# A minibinder on a methionine-rich face of a flavodoxin domain

The surface this binder covers belongs to a flavodoxin domain-containing protein from Anaerofustis. Much of it is a helix rich in methionines, whose flexible side chains make a pliable hydrophobic patch. Beside it lie several phenylalanines and loops that offer polar groups. The binder is a 67-residue protein with three helices.

Target sequence: MNKIMLIYASKHGSSKEYTDMIGNELNIKAVDIDEFDSVKKEDFDTIIFVSGVYASKINKIDKIKNVFNNFKNIIICPVGFSEYNENTKKNIESNFTEEELNKIKIFYLRGAFDYSKLSFMEKMMMNMMKKMLKKDPGEHKEMLDAFDKPISFVSKDNIKDLTTYVKEI

Starting binder sequence: SPAERSERLTRLLLALAAATLEKRPGADDQEVIDIAVTIGQILFGDAVDPAEVRRRLEETVAEVRAR

Structure prediction before any mutation:
């Protein structure tokens, strides 16, 4: 039986939602990254790290990179609100060297856009874009409506490839 | 036309980055570019090409900084 350590970097939002879904499907308890140093790592052969992507950077990935050599299987689940495509893939892979990429398996999980979670710079630039769209001819109304609603793509279907892979190793 | 719409939406992202640097000259160039690309993906989806948007943003930011 594989010994799996499931780790998350955020107590809130879509990355935590996905962590709970994965933990329930695999019947394992998740560990907060802030408690990571207190966990005995030698009892585990597999790590699953679930973390949000902000401005192309996987949050707190450096804390996990330090222990890549401790695990036989290293699975990274970046959570982002962009559609997964070749550009998203390149942006995510840019977090790693080629050597690191050879050691890991990546399963992208599409998350949620939540205006309240944006950084100061993100909020400022979103607000500036909103003002600019209001000045253009009316084709942008549906885009303007998106600013007033959280958009979530969180779904159990999105973890199926991950959980299938984990059950087969 | 789709090409004209794509160009207009791309130019909005370029204008966003330029305006951001004018308002906050001390902002980090790469952070501004990354956020502008992300905004384009959220709002405009397939109407813009993120790789082309990033390339043009890099050019626009360099031009703003050279002023």
């Amino acid at each position: 039986m594989n010994k799996i350590m499931l780790i998350y970097a955020s107590k809130h939002g879509s990355s935590k939602e996905y962590t709970d879904m994965i933990g329930n499907e695999l019947n394992i308890k998740a560990v907060d990254i802030d408690e990571f140093d207190s966990v005995k790592k030698e009892d585990f052969d597999t790590i699953i790290f679930v973390s949000g992507v902000y401005a192309s950077k996987i949050n707190k990935i450096d804390k996990i990179k330090n222990v890549f050599n401790n695990f036989k299987n290293i699975i990274i689940c970046p959570v982002g609100f962009s559609e997964y495509n070749e550009n998203t893939k390149k942006n995510i892979e840019s977090n790693f060297t080629e050597e690191e990429l050879n050691k890991i398996k990546i399963f992208y999980l599409r998350g949620a856009f939540d205006y309240s979670k944006l950084s100061f710079m993100e909020k400022m630039m979103m607000n500036m874009m909103k003002k600019m769209l209001k000045k253009d001819p009316g084709e942008h109304k549906e885009m303007l409506d998106a600013f007033d609603k959280p958009i979530s793509f969180v779904s159990k279907d999105n973890i199926k490839d991950l959980t299938t892979y984990v059950k087969e190793i | 036309s789709p090409a004209e719409r794509s160009e207009r939406l791309t130019r909005l992202l370029l204008a966003l980055a330029a305006a951001t640097l004018e308002k906050r000259p001390g902002a980090d160039d790469q952070e501004v570019i990354d956020i502008a690309v992300t905004i384009g993906q959220i709002l405009f989806g397939d109407a813009v090409d993120p790789a082309e948007v990033r390339r043009r943003l890099e050019e626009t930011v360099a031009e703003v900084r050279a002023r």

All structures and binding outcomes here are predictions, with no measured affinities behind them. Each candidate makes one replacement in the baseline, the best design up to that point.

## 1. Ile39 to Val

Ile39, in the binder's second helix, rests against target Met125, Met126 and Met129. With valine there, predicted affinity is essentially unchanged, and the starting design remains the baseline.

Valine keeps Met126 and Met129 but loses Met125, while binder Leu9 picks up target Met143. The patch seems able to absorb the loss of one carbon here.

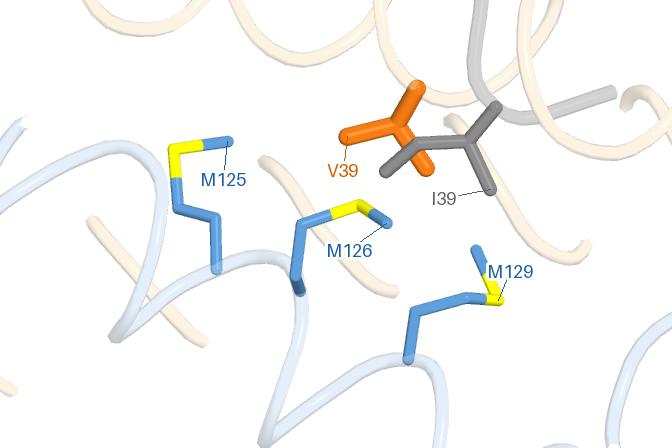
Ile39 to Val, with the old side chain in gray, the new one in orange, and target Met125, Met126 and Met129 in blue. Dashes in these pictures mark polar contacts in a single prediction; the text goes by what most predictions agree on, which may be fewer bonds.

## 2. Asp34 to Glu

Binder Asp34, also in the second helix, lies against target Ala55. Lengthening it to glutamate is neither favored nor disfavored by the calculation, so aspartate stays.

Glu34 finds no lasting partner on the target, which suggests that the Ala55 contact is worth little in this baseline.

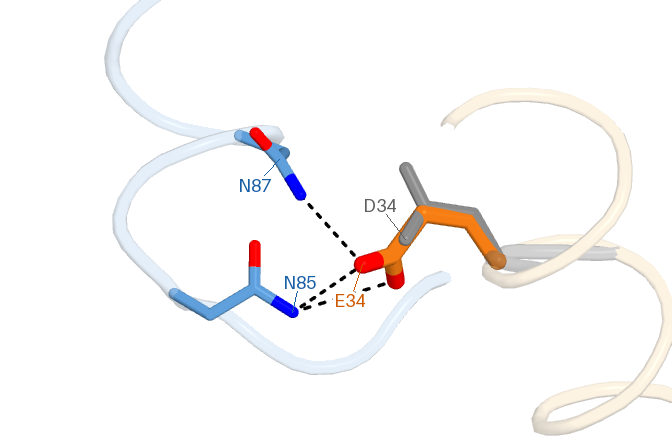
Asp34 to Glu, with the old binder superposed on the new pose and target Asn85 and Asn87 drawn.

## 3. Arg5 to Asn

Near the start of the binder's first helix, Arg5 only grazes target Glu139 and Met143. The asparagine candidate performs like the baseline in silico and is not kept.

The shorter side chain makes no consistent contact, but there is probably little to lose from so marginal an interaction.

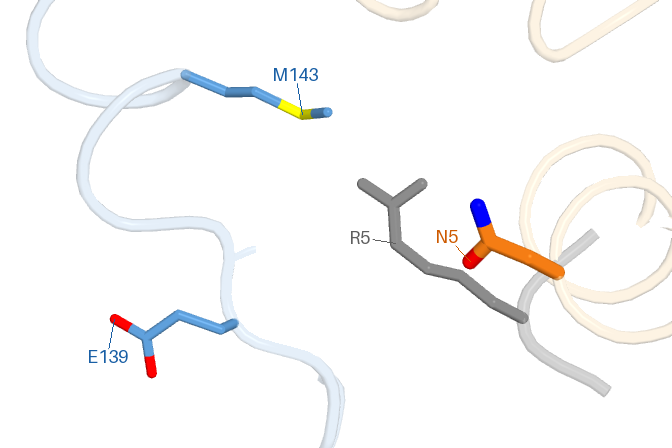
Arg5 to Asn, shown with target Glu139 and Met143.

## 4. Leu16 to Pro

Leu16 sits within the binder's first helix, among target Met125, Met128, Met129 and Met132. Proline here is predicted to strengthen binding greatly, and this candidate becomes the baseline.

Pro16 touches the same methionines, and the differences appear around it. Binder Ala15 now reaches target Met132, binder Ala19 reaches Met128, and binder Arg5 forms a salt bridge with Glu139, while binder Lys23 lets go of Met124. Proline usually costs a helix stability, since it lacks the backbone amide hydrogen. Here its compact ring, or a bend it introduces, may let the neighboring alanines settle closer to the target.

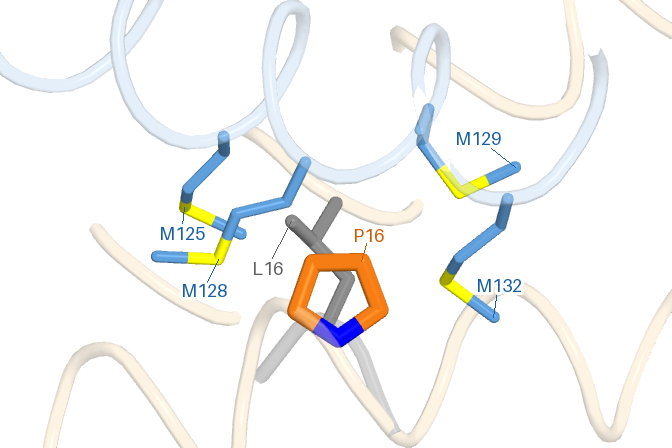
Leu16 to Pro among target Met125, Met128, Met129 and Met132, with the old binder overlaid on the new pose.

## 5. Leu9 to Tyr

Binder Leu9, in the first helix, makes only glancing contact with target His140. Tyrosine leaves the design about as likely to bind, by the model, and leucine is retained.

Tyr9 hydrogen-bonds to target Glu139 and leans on Met143, but binder Arg5 loses its salt bridge to that same glutamate. The gain and loss plausibly cancel.

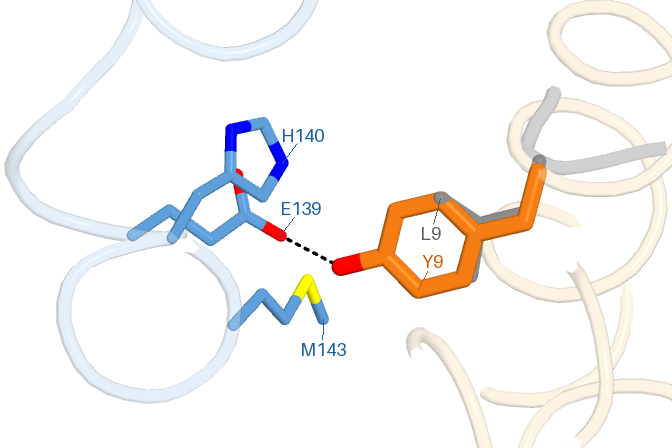
Leu9 to Tyr, with target Glu139, His140 and Met143.

## 6. Arg24 to Leu

Arg24, in the loop after the binder's first helix, lies against target Phe120. Replacing it with leucine has no appreciable effect on predicted affinity, and the baseline stands.

Leu24 contacts target Met124 instead. One nonpolar contact appears to serve about as well as the other, and the charge seems dispensable.

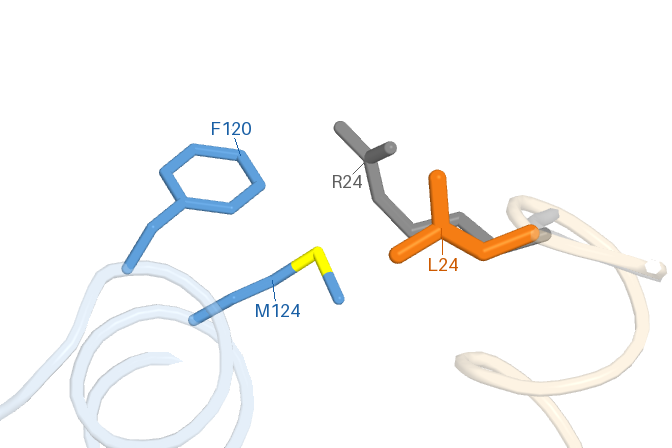
Arg24 to Leu, with target Phe120 and Met124.

## 7. Ile42 to Leu

Late in the binder's second helix, Ile42 meets the rings of target Phe81 and Phe113. Its isomer leucine is strongly disfavored by the calculation and is dropped.

Leu42 still touches both rings and adds target Ile151, and binder Leu12 gains Met129. Back along the second helix, however, Asp34 loses target Tyr54 and its salt bridge to Lys57, and binder Val37 loses Ala55. Moving the side chain's branch point may change how the helix seats, drawing it away from that target loop.

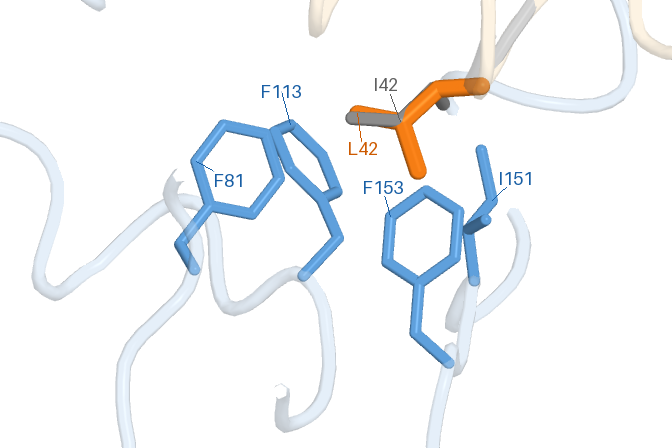
Ile42 to Leu with target Phe81, Phe113, Ile151 and Phe153, the old binder superposed on the new pose.

## 8. Pro16 to Trp

Binder Pro16 nestles among target Met125, Met128, Met129 and Met132. With tryptophan in its place, predicted affinity is much lower, so proline stays.

Trp16 hydrogen-bonds to the backbone of target Met125 and keeps all those methionines except Met128. Binder Leu12 and Leu43 gain methionine contacts, but Leu13, Ala15 and Ala19 lose theirs. The two alanine contacts are the ones that arrived with proline, so the bulky indole probably props the helix away. That fits the predicted preference for proline over both larger residues.

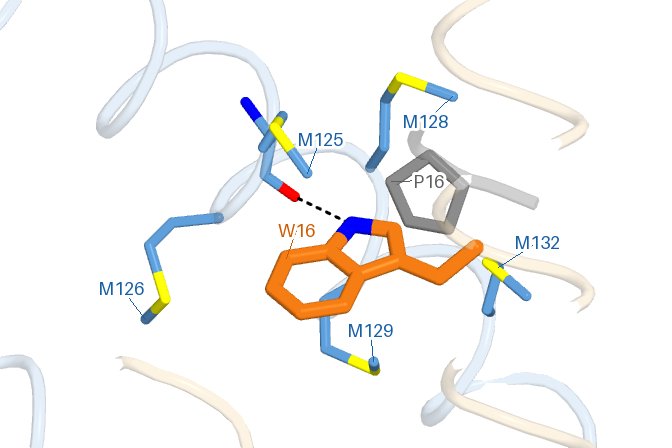
Pro16 to Trp, with target Met125, Met126, Met128, Met129 and Met132.

## 9. Arg5 to Pro

In this baseline, binder Arg5 forms a salt bridge with target Glu139. The proline candidate comes out roughly level in silico and is not carried forward.

Pro5 has no stable contact, and binder Arg8 switches its salt bridge from target Glu139 to Asp136. Binder Leu9 and Phe44 gain target His140, with Phe44 leaving Met143. This end of the interface seems to have several comparable arrangements.

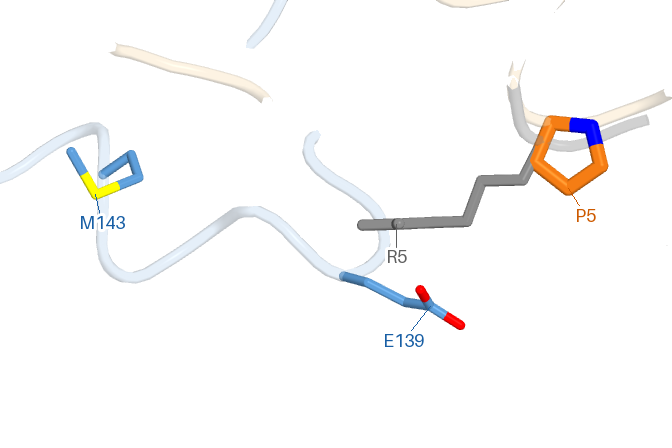
Arg5 to Pro, with target Glu139 and Met143.

## 10. Arg54 to Leu

Arg54, in the binder's third helix, sits near target Lys57, another positive charge. Leucine makes the design far less likely to bind, by the model, and arginine is kept.

Leu54 touches target Asn87, and binder Leu9, Leu12 and Glu31 gain contacts. Meanwhile binder Pro16 loses target Met125, and binder Asp34 loses Tyr54 and Ala55. Such scattered changes suggest that the whole binder shifts, at a cost exceeding any relief from charge repulsion.

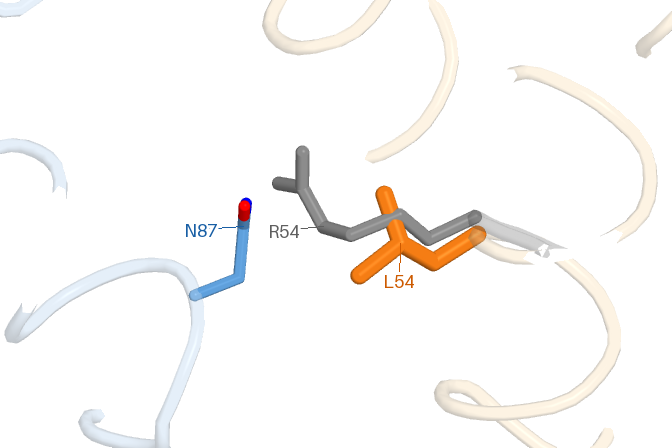
Arg54 to Leu beside target Asn87, with the old binder overlaid on the new pose.

## 11. Thr38 to Asn

Thr38, midway along the binder's second helix, contacts target Tyr54 and hydrogen-bonds to the backbone of Ala55. The asparagine candidate outperforms the baseline in silico and takes its place, carrying both Pro16 and Asn38.

Asn38 preserves both interactions and also fits against target Ala55, as binder Gln41 now does. The longer amide side chain may satisfy the backbone hydrogen bond while allowing a snugger fit to the loop.

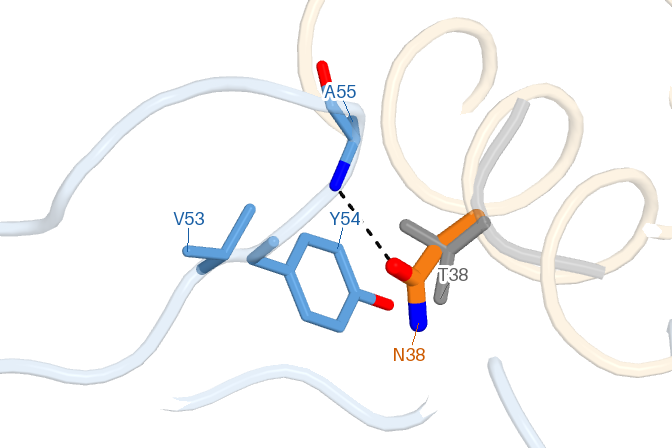
Thr38 to Asn, with target Val53, Tyr54 and Ala55.

## 12. Glu31 to Asp

Binder Glu31, early in the second helix, just brushes target Met121. Shortening it to aspartate leaves predicted binding about where it was, and the baseline is unchanged.

Asp31 keeps the charge but has no persistent contact, consistent with a position that contributes little to the interface.

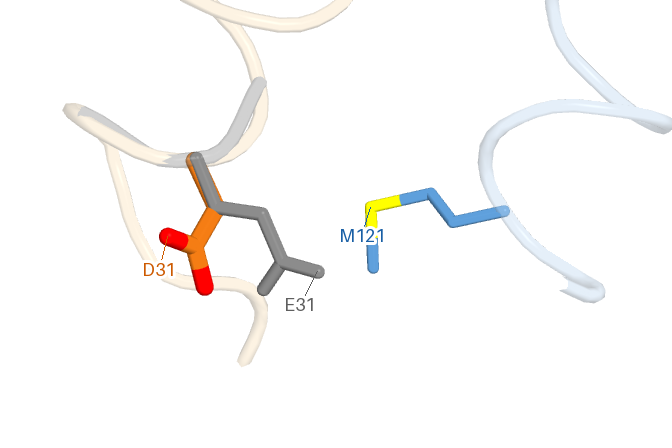
Glu31 to Asp, with target Met121.

## 13. Val32 to His

The next binder residue, Val32, sits against target Met125. Histidine is predicted to weaken binding substantially and is discarded.

His32 contacts target Met121 instead. In the binder's first helix, Ala17 gains target Met125, while Ala19 loses Met128 and Thr20 loses Met124. The larger, more polar ring probably fits poorly in valine's space and disturbs how the adjacent helix lies on the methionines.

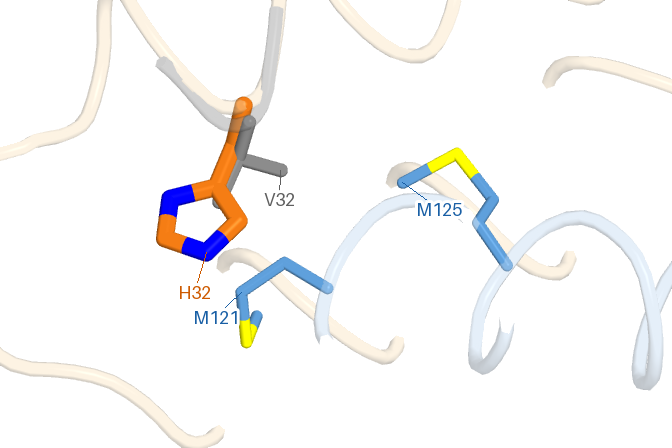
Val32 to His, with target Met121 and Met125.

## 14. Ile42 to Glu

Binder Ile42 is still seated on target Phe81 and Phe113. The glutamate candidate underperforms in silico, so isoleucine remains.

Glu42 reaches both rings, and binder Gln41 gains hydrogen bonds to target Ala55 and Ser82. But binder Pro16, Asp34 and Leu43 lose target Met125, Tyr54 and Met129, respectively. A carboxylate is a poor partner for a nonpolar patch, yet leucine also fares badly, so the likelier common explanation is a need for isoleucine's particular shape.

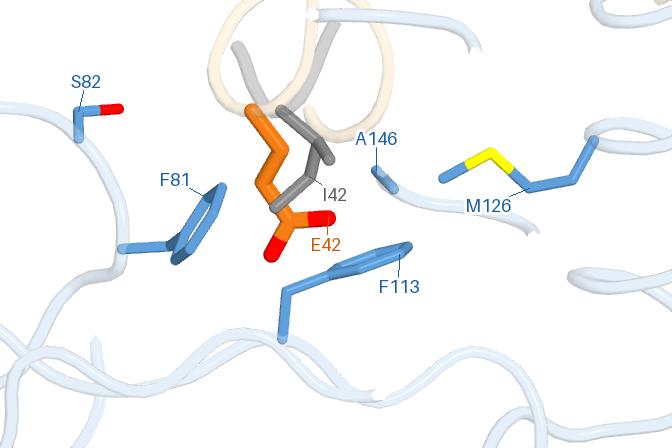
Ile42 to Glu, with target Phe81, Ser82, Phe113, Met126 and Ala146.

## 15. Asp46 to Ser

Asp46, in the loop after the binder's second helix, hydrogen-bonds to target Asn85 and touches Asn87. The calculation is indifferent to serine here, and aspartate is retained.

Ser46 keeps the Asn87 contact without the hydrogen bond. That bond may add little, as is common where water competes for the same groups.

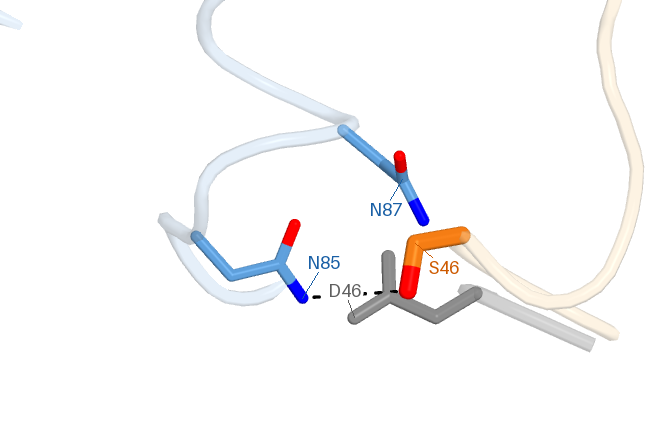
Asp46 to Ser, with target Asn85 and Asn87.

## 16. Ala15 to Ser

Binder Ala15, next to the proline in the first helix, touches target Met132. Predicted affinity with serine is much the same, and the baseline holds.

Ser15 maintains that contact, presumably because it is still small enough for a close approach.

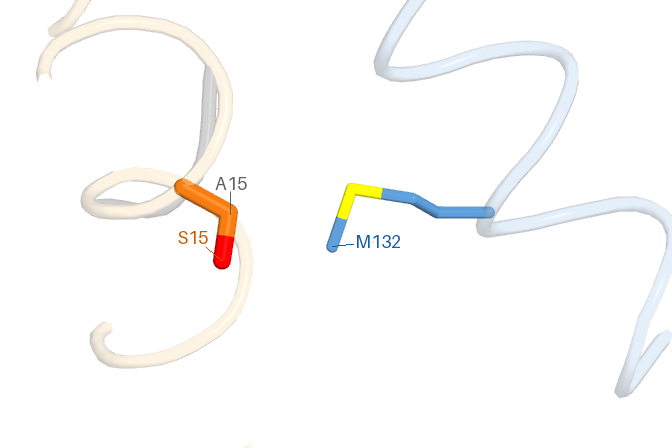
Ala15 to Ser, with target Met132.

## 17. Asn38 to Val

Binder Asn38 lies against target Tyr54 and Ala55 and hydrogen-bonds to the Ala55 backbone. Valine is heavily disfavored by the calculation, and asparagine stays.

Val38 leaves that loop for target Phe81. Binder Leu9 and Leu12 gain methionine contacts, but binder Arg5, Pro16 and Asp34 lose target Glu139, Met125 and Ala55, respectively. Valine resembles threonine in shape but cannot form the side-chain hydrogen bond available to threonine and asparagine, which suggests that this bond helps fix the binder's position.

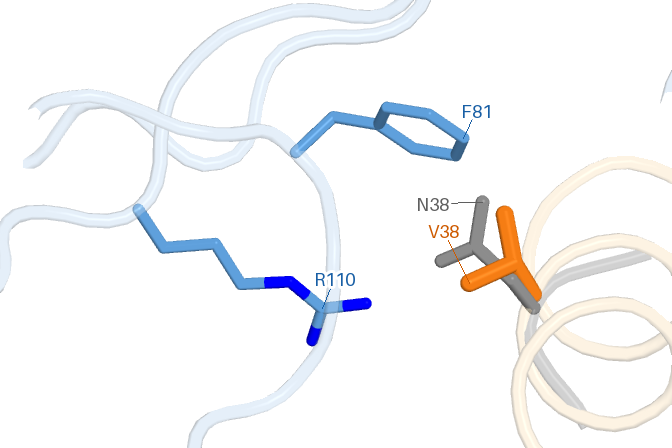
Asn38 to Val with target Phe81 and Arg110, the old binder superposed on the new pose.

## The resulting design

The best design overall carries Leu16 to Pro and Thr38 to Asn. Its predicted affinity is much higher than that of the starting binder, and its interface is modelled with confidence.

Final binder sequence: SPAERSERLTRLLLAPAAATLEKRPGADDQEVIDIAVNIGQILFGDAVDPAEVRRRLEETVAEVRAR

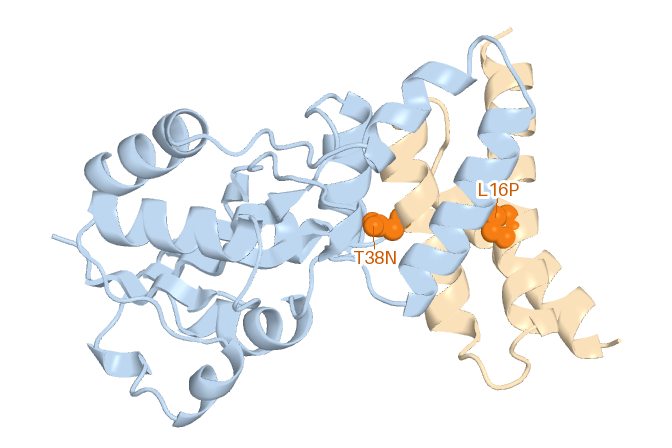
The final complex, with the target in pale blue, the binder in pale orange, and the side chains changed from the start, Pro16 and Asn38, as orange spheres.

## What this target wants from a binder

Against target Met125, Met128, Met129 and Met132, the predictions favor compact, mostly nonpolar side chains. On the binder, that means proline over leucine or tryptophan at position 16, and valine over histidine at 32. Alanine or serine serves at 15, and isoleucine or valine at 39. Binder Leu12, Leu13, Ile35, Leu43 and Phe44 complete the hydrophobic face, though no candidate tests them.

Beside the methionines, the calculation favors a hydrogen-bonding side chain at binder position 38, preferably asparagine, to engage the backbone of target Ala55. It favors isoleucine at 42 against target Phe81 and Phe113. It also prefers arginine to leucine at binder position 54 despite the nearby target Lys57, and in the final model this arginine hydrogen-bonds to the Ala55 backbone too.

Binder positions 5, 9, 24, 31, 34 and 46 tolerate the replacements tried, without predicted gain. The things to avoid are bulk at 16 or 32, loss of the polar group at 38, and even a conservative change of shape at 42. Every disfavored candidate gains contacts somewhere, so new contacts alone are a poor guide. The predictions favor a binder that stays seated on the methionine helix and the target's Tyr54–Ala55 loop at the same time.